# Reading the interface of a minibinder against a Paenibacillus DUF3052 protein

We start with a helical minibinder of 71 residues, modelled against a DUF3052 domain-containing protein from Paenibacillus.

Target: MNAALVNKLRLSLDMRALILEPPSEEYLEELSISGEAVAYDAKLAGTYGFVLLFAASIADLNEHAPIVMEAAADDAMIWICYPKGTSNIKSDLNRDRGWNVLKAAGWEGVALVSLDDTWTAMRFRSPIKPKSSKRPAKKKAGSAPVKEQPPADKQD

Starting design: SPLSPAEERRLERLIAIMRRNPESFAEYRRALRRGEDPSGILTEGERVLYNYSYSRLREYYSDEEIDAILQ

Structure prediction before any mutation:
Amino acid sequence: MNAALVNKLRLSLDMRALILEPPSEEYLEELSISGEAVAYDAKLAGTYGFVLLFAASIADLNEHAPIVMEAAADDAMIWICYPKGTSNIKSDLNRDRGWNVLKAAGWEGVALVSLDDTWTAMRFRSPIKPKSSKRPAKKKAGSAPVKEQPPADKQD
Amino acid sequence: SPLSPAEERRLERLIAIMRRNPESFAEYRRALRRGEDPSGILTEGERVLYNYSYSRLREYYSDEEIDAILQ
């Protein structure tokens, strides 16, 4: 465990963690996070207190940002990592460019920290929750999504 | 059967995504339904958000129900 990195990312042991696209298992080991944290469980939507995405490009960010937004609890610690300009990873994503998917959803970057020589992490704050909507309280009976994770969680 | 608490949390988050750009998403939805050219209505990032969120909502709701929810 890397206590300095854990503190830098504001990770606490009681948080349910989601780590998307870690470049190697070393990042999980340094945070003392189990390998199970790399798989999003839609039944746990809105309950992840710590979400960390590694995005090597704008395409990577666009692919995974909706999952980050769905997974994160209202008060979650949310980090999106991008390659440093001095790294060997060529990327169109940097501090100043590529964040339109987050901005379109009202998310804003609020802090930057360095993870290592390769990655910078940007912390995001989700928007103020909109007014609740009225919607039908129903479920498609017998529907099986193509995915292994139907939208239904067990009774909580 | 009624929605579980987890399903309700997921649906609320998906609806919130759709509501952050209500005019552009509504215009895009209308174009698709009318068979009109949808290009240029959404940015790439907005289209990714729309496609993910709308597809997930359709697992629970018809198009008409989603329109009513989003107004």

Binder helix 1 offers several arginines to the target surface around Ala45, Glu70 and Asp74. Helix 3 lies against the target helix bearing Pro66 and Met69, and helix 4 meets the target loop around Pro136.

All structures, and all judgments of whether binding rises or falls, are computed rather than measured. Each mutant is built on the best design so far and compared with it, and only improvements are kept. Residues belong to the binder unless labelled as the target's.

## 1. Leu14Tyr + Glu59Gln + Glu65Ala

Leu14 in helix 1 grazes target Glu70, Glu59 in helix 3 rests on target Pro145, and Glu65 in helix 4 forms a salt bridge with target Lys138. In summary, the prediction is a large setback. No reliable pose emerges, so we cannot separate the added bulk from the lost charges.

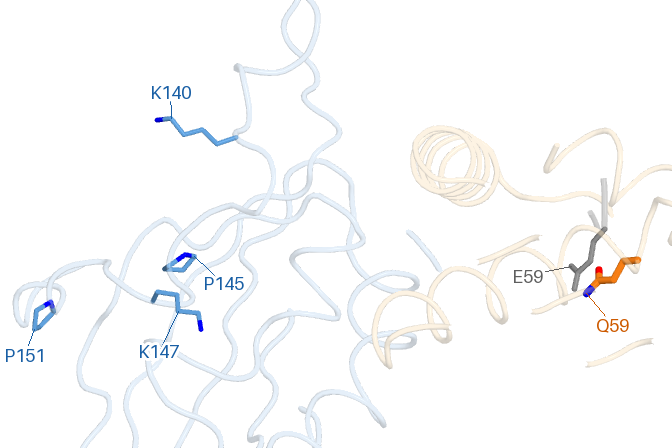
Glu59Gln near target Pro145 and Lys147, with the old side chain gray, the new one orange and target residues blue. These views use one predicted model apiece and draw its polar contacts as dashes; only those that persist from model to model count as bonds in the text.

## 2. Ala16Ser + Glu44Ala

Ala16 in helix 1 contacts target Pro130, while Glu44 in helix 3 just reaches target Asn62. Following these substitutions, the binder is predicted to bind far more weakly. Its placement becomes uncertain, which such modest contacts do not readily explain.

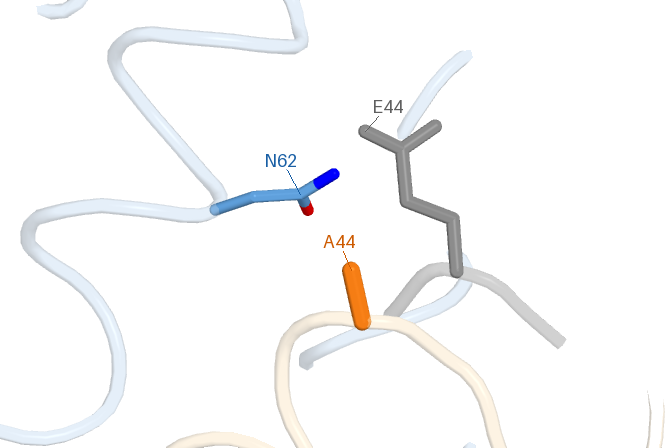
Glu44Ala beside target Asn62.

## 3. Asn21Gln + Glu65Pro

The loop residue Asn21 hydrogen-bonds to the backbone of target Ala104, and Glu65 pairs with target Lys138. When you put in this pair, predicted affinity falls steeply. The model cannot settle on a pose. Glutamine may overshoot the backbone partner, and proline cannot form the salt bridge.

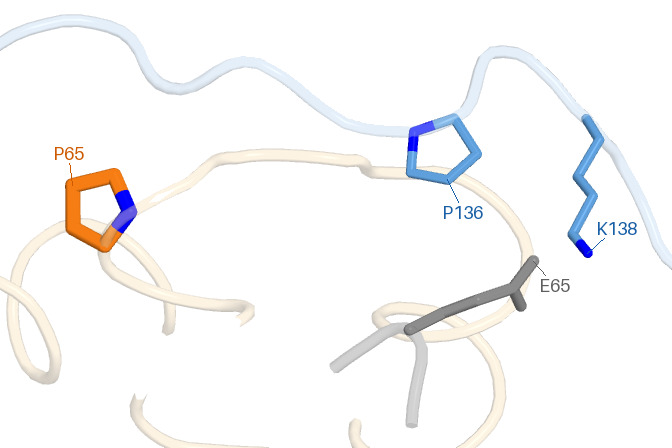
Glu65Pro near target Pro136 and Lys138.

## 4. Ile17Val + Thr43Asp

Ile17 in helix 1 leans on target Met69, and Thr43, in a loop, has no steady partner. The computed verdict is improved binding, so both substitutions carry forward. The binder shifts, Val17 loses the contact, and Asp43 hydrogen-bonds to target Asn100. A carboxylate is a good acceptor for an amide, though either substitution could account for the gain.

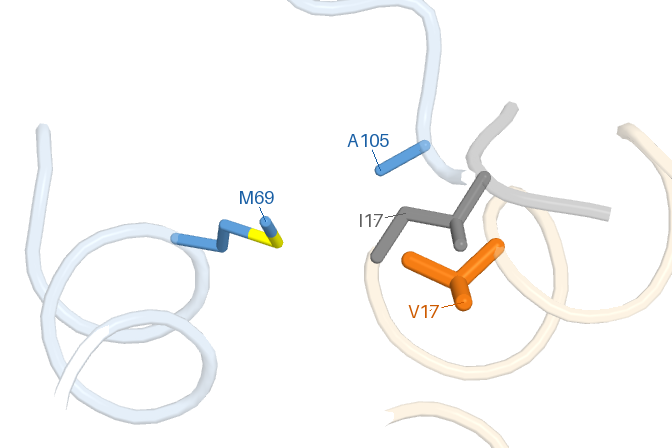
Ile17Val near target Met69 and Ala105.

## 5. Val17Leu + Asp43Thr

Val17 makes no lasting contact, while Asp43 bonds to target Asn100. This pair leaves the predicted hold on the target much looser, with no dependable pose. Restoring a larger residue at 17 and threonine at 43 roughly undoes the previous step, again without separating the two effects.

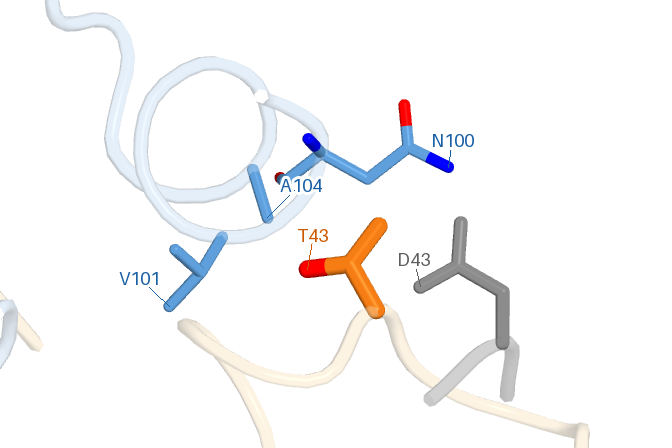
Asp43Thr near target Asn100, Val101 and Ala104.

## 6. Ala6Leu + Arg13Glu + Ala68Ser

In helix 1, Ala6 touches target Lys43, and Arg13 lies against target Glu70, bonds to the target's Ala72 backbone and pairs with target Asp74. Ala68 in helix 4 has no steady contact. As a result of these substitutions, much predicted affinity is lost. No convincing complex forms, plausibly because Glu13 would face two acidic side chains.

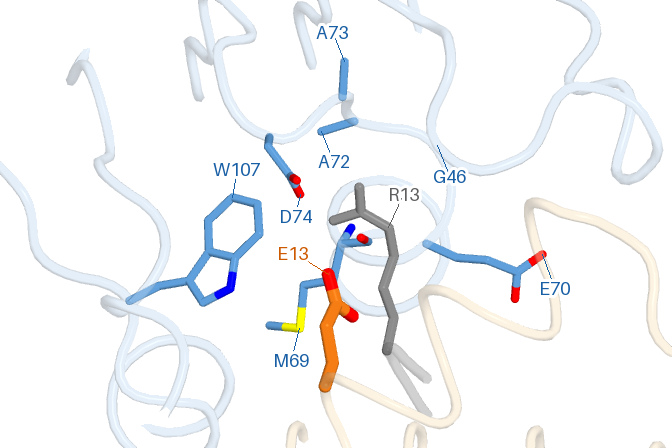
Arg13Glu near target Glu70, Ala72 and Asp74.

## 7. Leu49Pro + Glu65Met

Leu49 in helix 3 covers target Met69, Ala104 and Ala105, while Glu65 now lacks a regular partner. The computed result is a major setback, and the pose is unresolved. Proline is the likelier cause, since it shortens a hydrophobic contact and removes a backbone hydrogen bond within the helix.

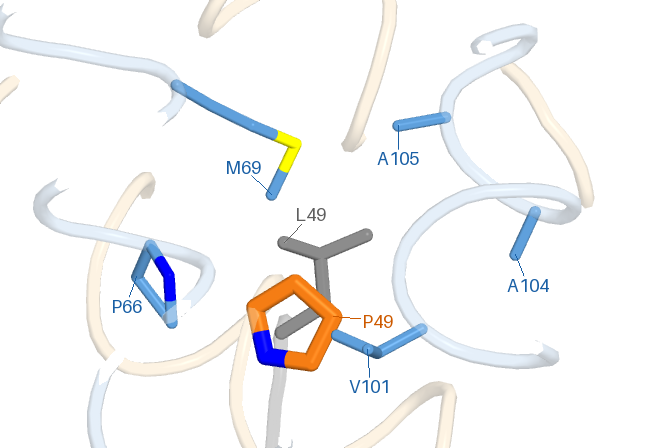
Leu49Pro near target Met69, Val101, Ala104 and Ala105.

## 8. Glu12Lys + Ala68Tyr

Neither Glu12 in helix 1 nor Ala68 consistently touches the target. Following these substitutions, modelled binding is much weaker, and no trustworthy pose remains. The contacts offer no explanation, although lysine might be repelled by the target's basic loop.

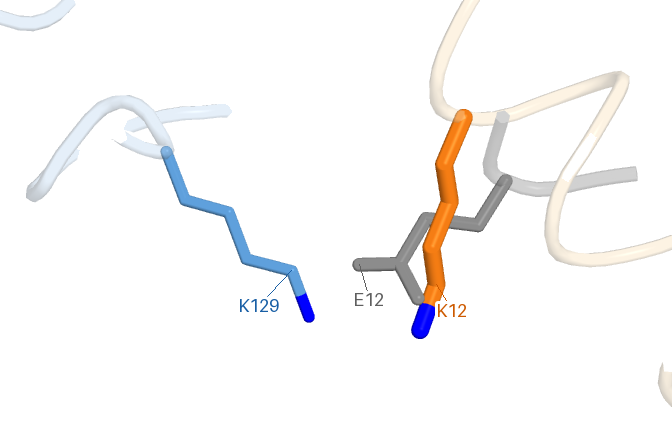
Glu12Lys near target Lys129.

## 9. Arg9Asn + Arg13Glu

Arg9 in helix 1 hydrogen-bonds to the backbone of target Ala45, and Arg13 engages target Glu70, Ala72 and Asp74. When you introduce both substitutions, expected affinity drops sharply. As in mutant 6, the binder cannot be placed with confidence, reinforcing the inference that this acidic site disfavors glutamate.

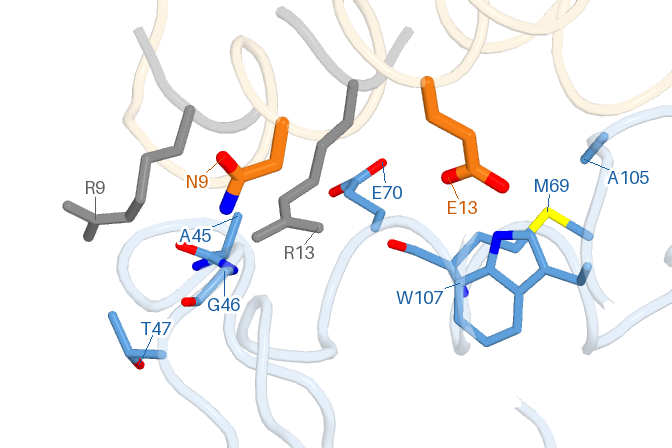
Arg9Asn + Arg13Glu near target Ala45, Gly46 and Glu70.

## 10. Arg20Leu + Glu65Gln

Arg20 in helix 1 rests on target Ala105, and Glu65 has no stable contact. The predicted verdict is improved binding, and both are kept. Leu20 retains the contact, while Gln65 remains unengaged. As the pose adjusts, Glu44 hydrogen-bonds to target Asn62 and Val48 meets target Pro66. Leucine may suit the nonpolar alanine better, but its contribution is not isolated.

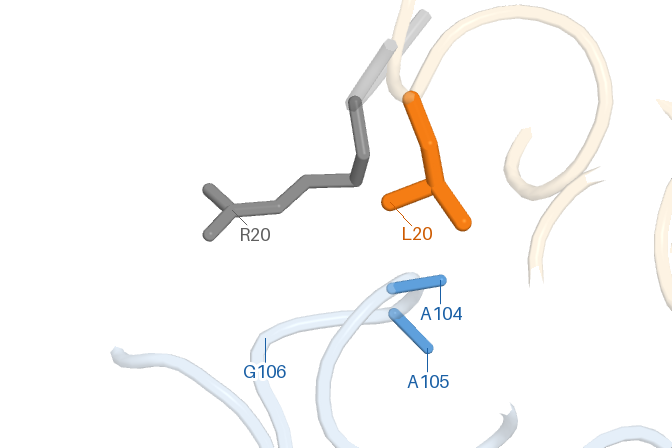
Arg20Leu near target Ala104, Ala105 and Gly106.

## 11. Leu14Met + Tyr52Phe

Leu14 brushes target Glu70. Tyr52 in helix 3 lies across target Pro66, Ile67 and Glu70, hydrogen-bonding to the last. The pair leaves the modelled grip far looser. Met14 still only brushes the target, and Phe52 keeps the packing but lacks the bonding hydroxyl. That loss may matter, even though the binder shifts and Arg56 gains a salt bridge to target Glu70.

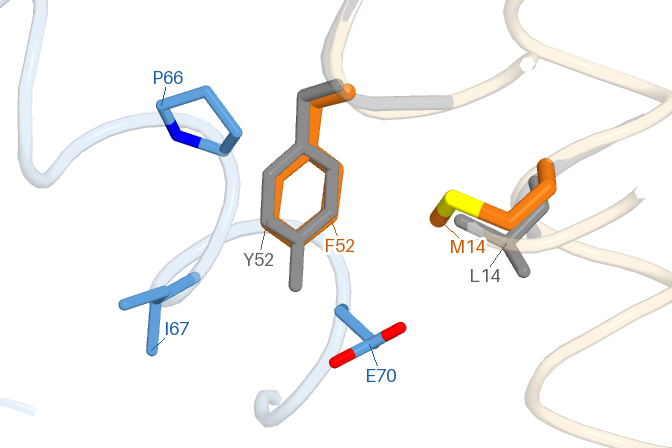
Leu14Met + Tyr52Phe near target Pro66, Ile67 and Glu70.

## 12. Ile15Leu + Ala16Trp + Ser62Thr

Ile15 and Ala16 in helix 1 and the loop residue Ser62 currently have no steady partners. As a result of these substitutions, predicted affinity is gained, and all three carry forward. In the shifted pose, Trp16 spreads over target Ala105, Pro127, Lys129 and Pro130, Leu15 meets target Arg135, and Thr62 stays free. The broad indole ring suits prolines and a lysine's hydrocarbon stem, making it a likely contributor.

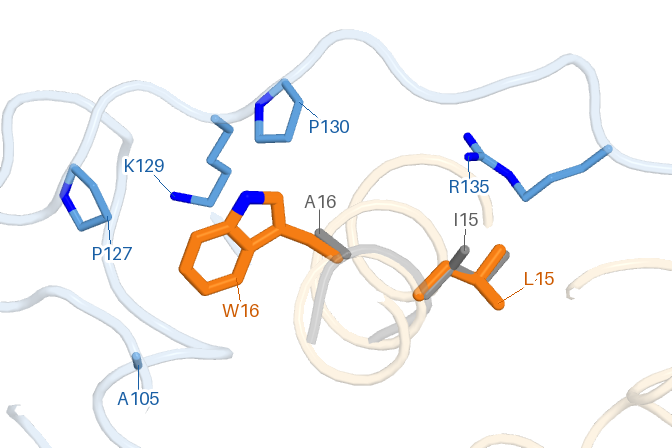
Ile15Leu + Ala16Trp near target Ala105, Pro127, Lys129, Pro130 and Arg135.

## 13. Arg10His + Glu12Gln + Leu49Gly

Arg10 in helix 1 contacts target Ala42 and Ala45 and forms a salt bridge with target Glu70. Glu12 skims target Ser132 and Arg135, and Leu49 covers target Met69, Val101, Ala104 and Ala105. In summary, we have a severe predicted setback. The binder docks differently, with His10 against target residues 127–130, Gln12 disengaged and Gly49 hardly touching. Two anchors have probably been removed together.

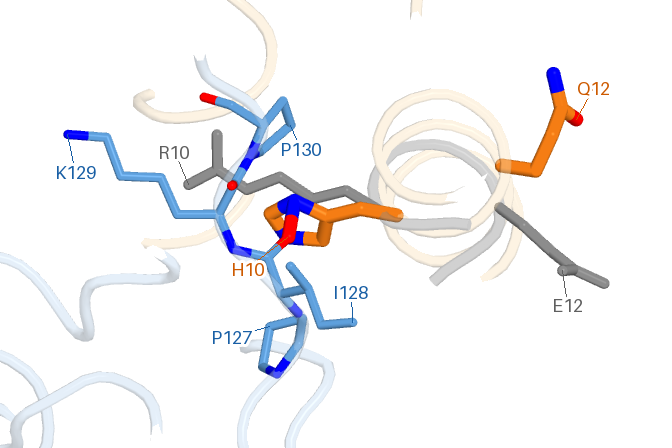
Arg10His + Glu12Gln with target Pro127, Ile128, Lys129 and Pro130.

## 14. Ala6Arg + Arg10Tyr

Ala6 lightly touches target Lys43, and Arg10 pairs with target Glu70. Following these substitutions, the binder is expected to bind far more weakly. Arg6 finds no partner, and Tyr10 hydrogen-bonds to target Glu70 but offers no charge. Arg56 takes up a salt bridge there, yet Arg9, Arg13 and Glu44 each lose a contact, suggesting a poorer overall seat.

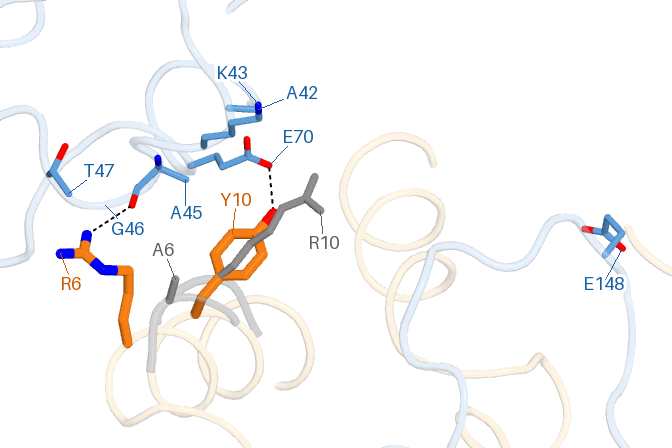
Ala6Arg + Arg10Tyr near target Lys43, Ala45 and Glu70.

## 15. Leu20Arg + Tyr52Phe

Leu20 sits on target Ala105, and Tyr52 bonds to target Glu70. When you make these substitutions, computed affinity falls markedly. Arg20 adds a hydrogen bond to the backbone of target Ala104, and Arg56 again pairs with target Glu70. These apparently cannot offset the missing hydroxyl and the contacts shed by Arg9, Arg10 and Arg13.

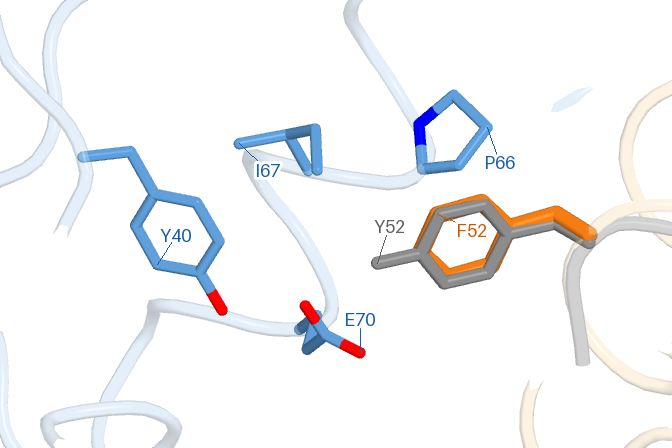
Tyr52Phe near target Pro66, Ile67 and Glu70.

## 16. Glu12Asp + Tyr52Phe

Glu12 is at the edge of target Ser132 and Arg135, while Tyr52 both packs against and bonds to target Glu70. The modelled verdict is greatly reduced binding. Asp12 gains a salt bridge with target Arg135, but Phe52 loses target Glu70 altogether, which again points toward the hydroxyl.

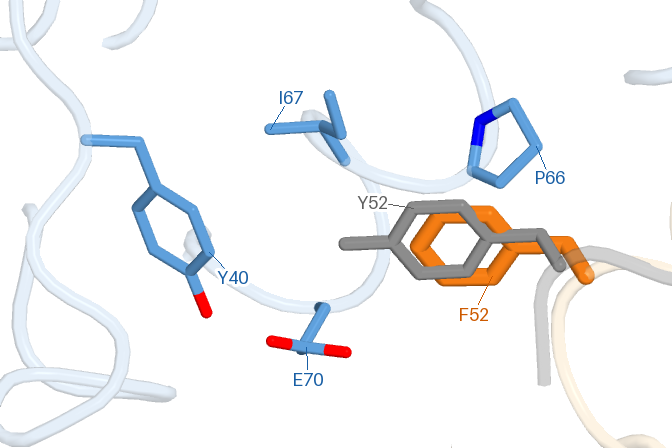
Tyr52Phe beside target Tyr40, Pro66, Ile67 and Glu70.

## 17. Glu12Asp + Leu20Arg + Tyr52Phe

Here Glu12 near target Arg135, Leu20 on target Ala105 and Tyr52 at target Glu70 change together. The combination leaves the predicted hold looser, though less drastically than either preceding pair. Asp12 pairs with target Arg135, Asn21 and Asp43 regain hydrogen bonds, and Arg9 and Arg10 lose contacts. The regained bonds may cushion the loss, but Phe52 still cannot bond to target Glu70.

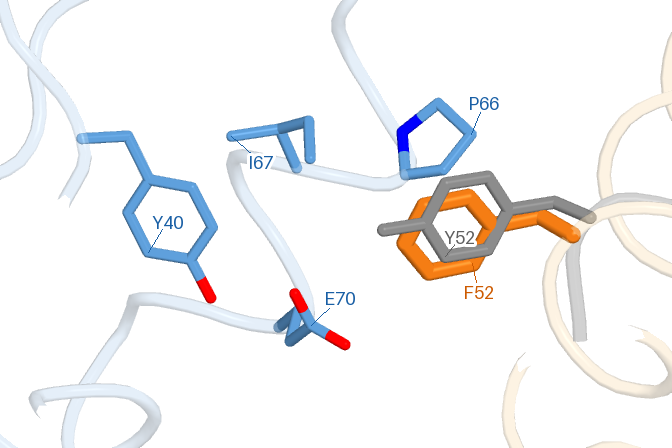
Tyr52Phe with target Pro66, Ile67 and Glu70.

## 18. Ser55Arg + Ile69Val

Ser55 in helix 3 has no consistent contact, and Ile69 in helix 4 rests on target Pro136. As a result of this pair, a great deal of predicted affinity is lost. Arg55 stays unengaged, Val69 touches target Lys134, Arg135 and Pro136, and new hydrogen bonds appear elsewhere, while Arg10 leaves target Ala42. These contacts do not explain the decline.

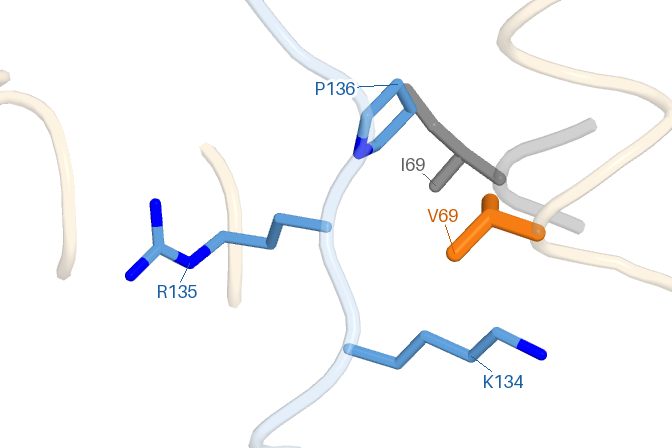
Ile69Val near target Lys134, Arg135 and Pro136.

## What this target wants from a binder

The best design overall is mutant 12, which carries Ile15Leu + Ala16Trp + Ile17Val + Arg20Leu + Thr43Asp + Ser62Thr + Glu65Gln. It is predicted to bind far better than the start, with a confidently modelled interface.

Final design: SPLSPAEERRLERLLWVMRLNPESFAEYRRALRRGEDPSGILDEGERVLYNYSYSRLREYYTDEQIDAILQ

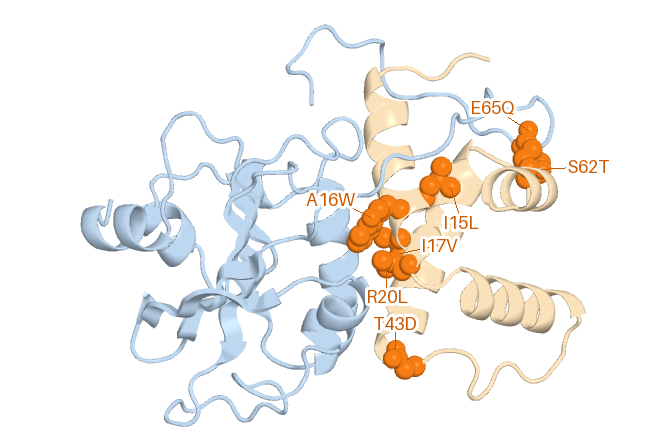
The final complex, with the target pale blue, the binder pale orange and side chains that differ from the start as orange spheres.

The predictions favor arginines at binder positions 9, 10 and 13, which reach the target's Ala45 backbone, Glu70 and Asp74. They also favor tyrosine at 52, able both to pack and to donate a hydrogen bond to target Glu70.

Beside this polar center, they favor hydrophobic coverage: Leu49 on the target's Met69 and Val101, Leu20 on its Ala105, and Trp16 across its Pro127 and Pro130. Asp43 arrived with a predicted gain, but its hydrogen bond is absent from the final model.

The predictions argue against glutamate at 13, histidine or tyrosine at 10, proline or glycine at 49, and phenylalanine at 52. Since substitutions always came in groups, these preferences are inferences. Above all, they favor keeping the central contacts intact, because new bonds elsewhere did not make up for disturbing them.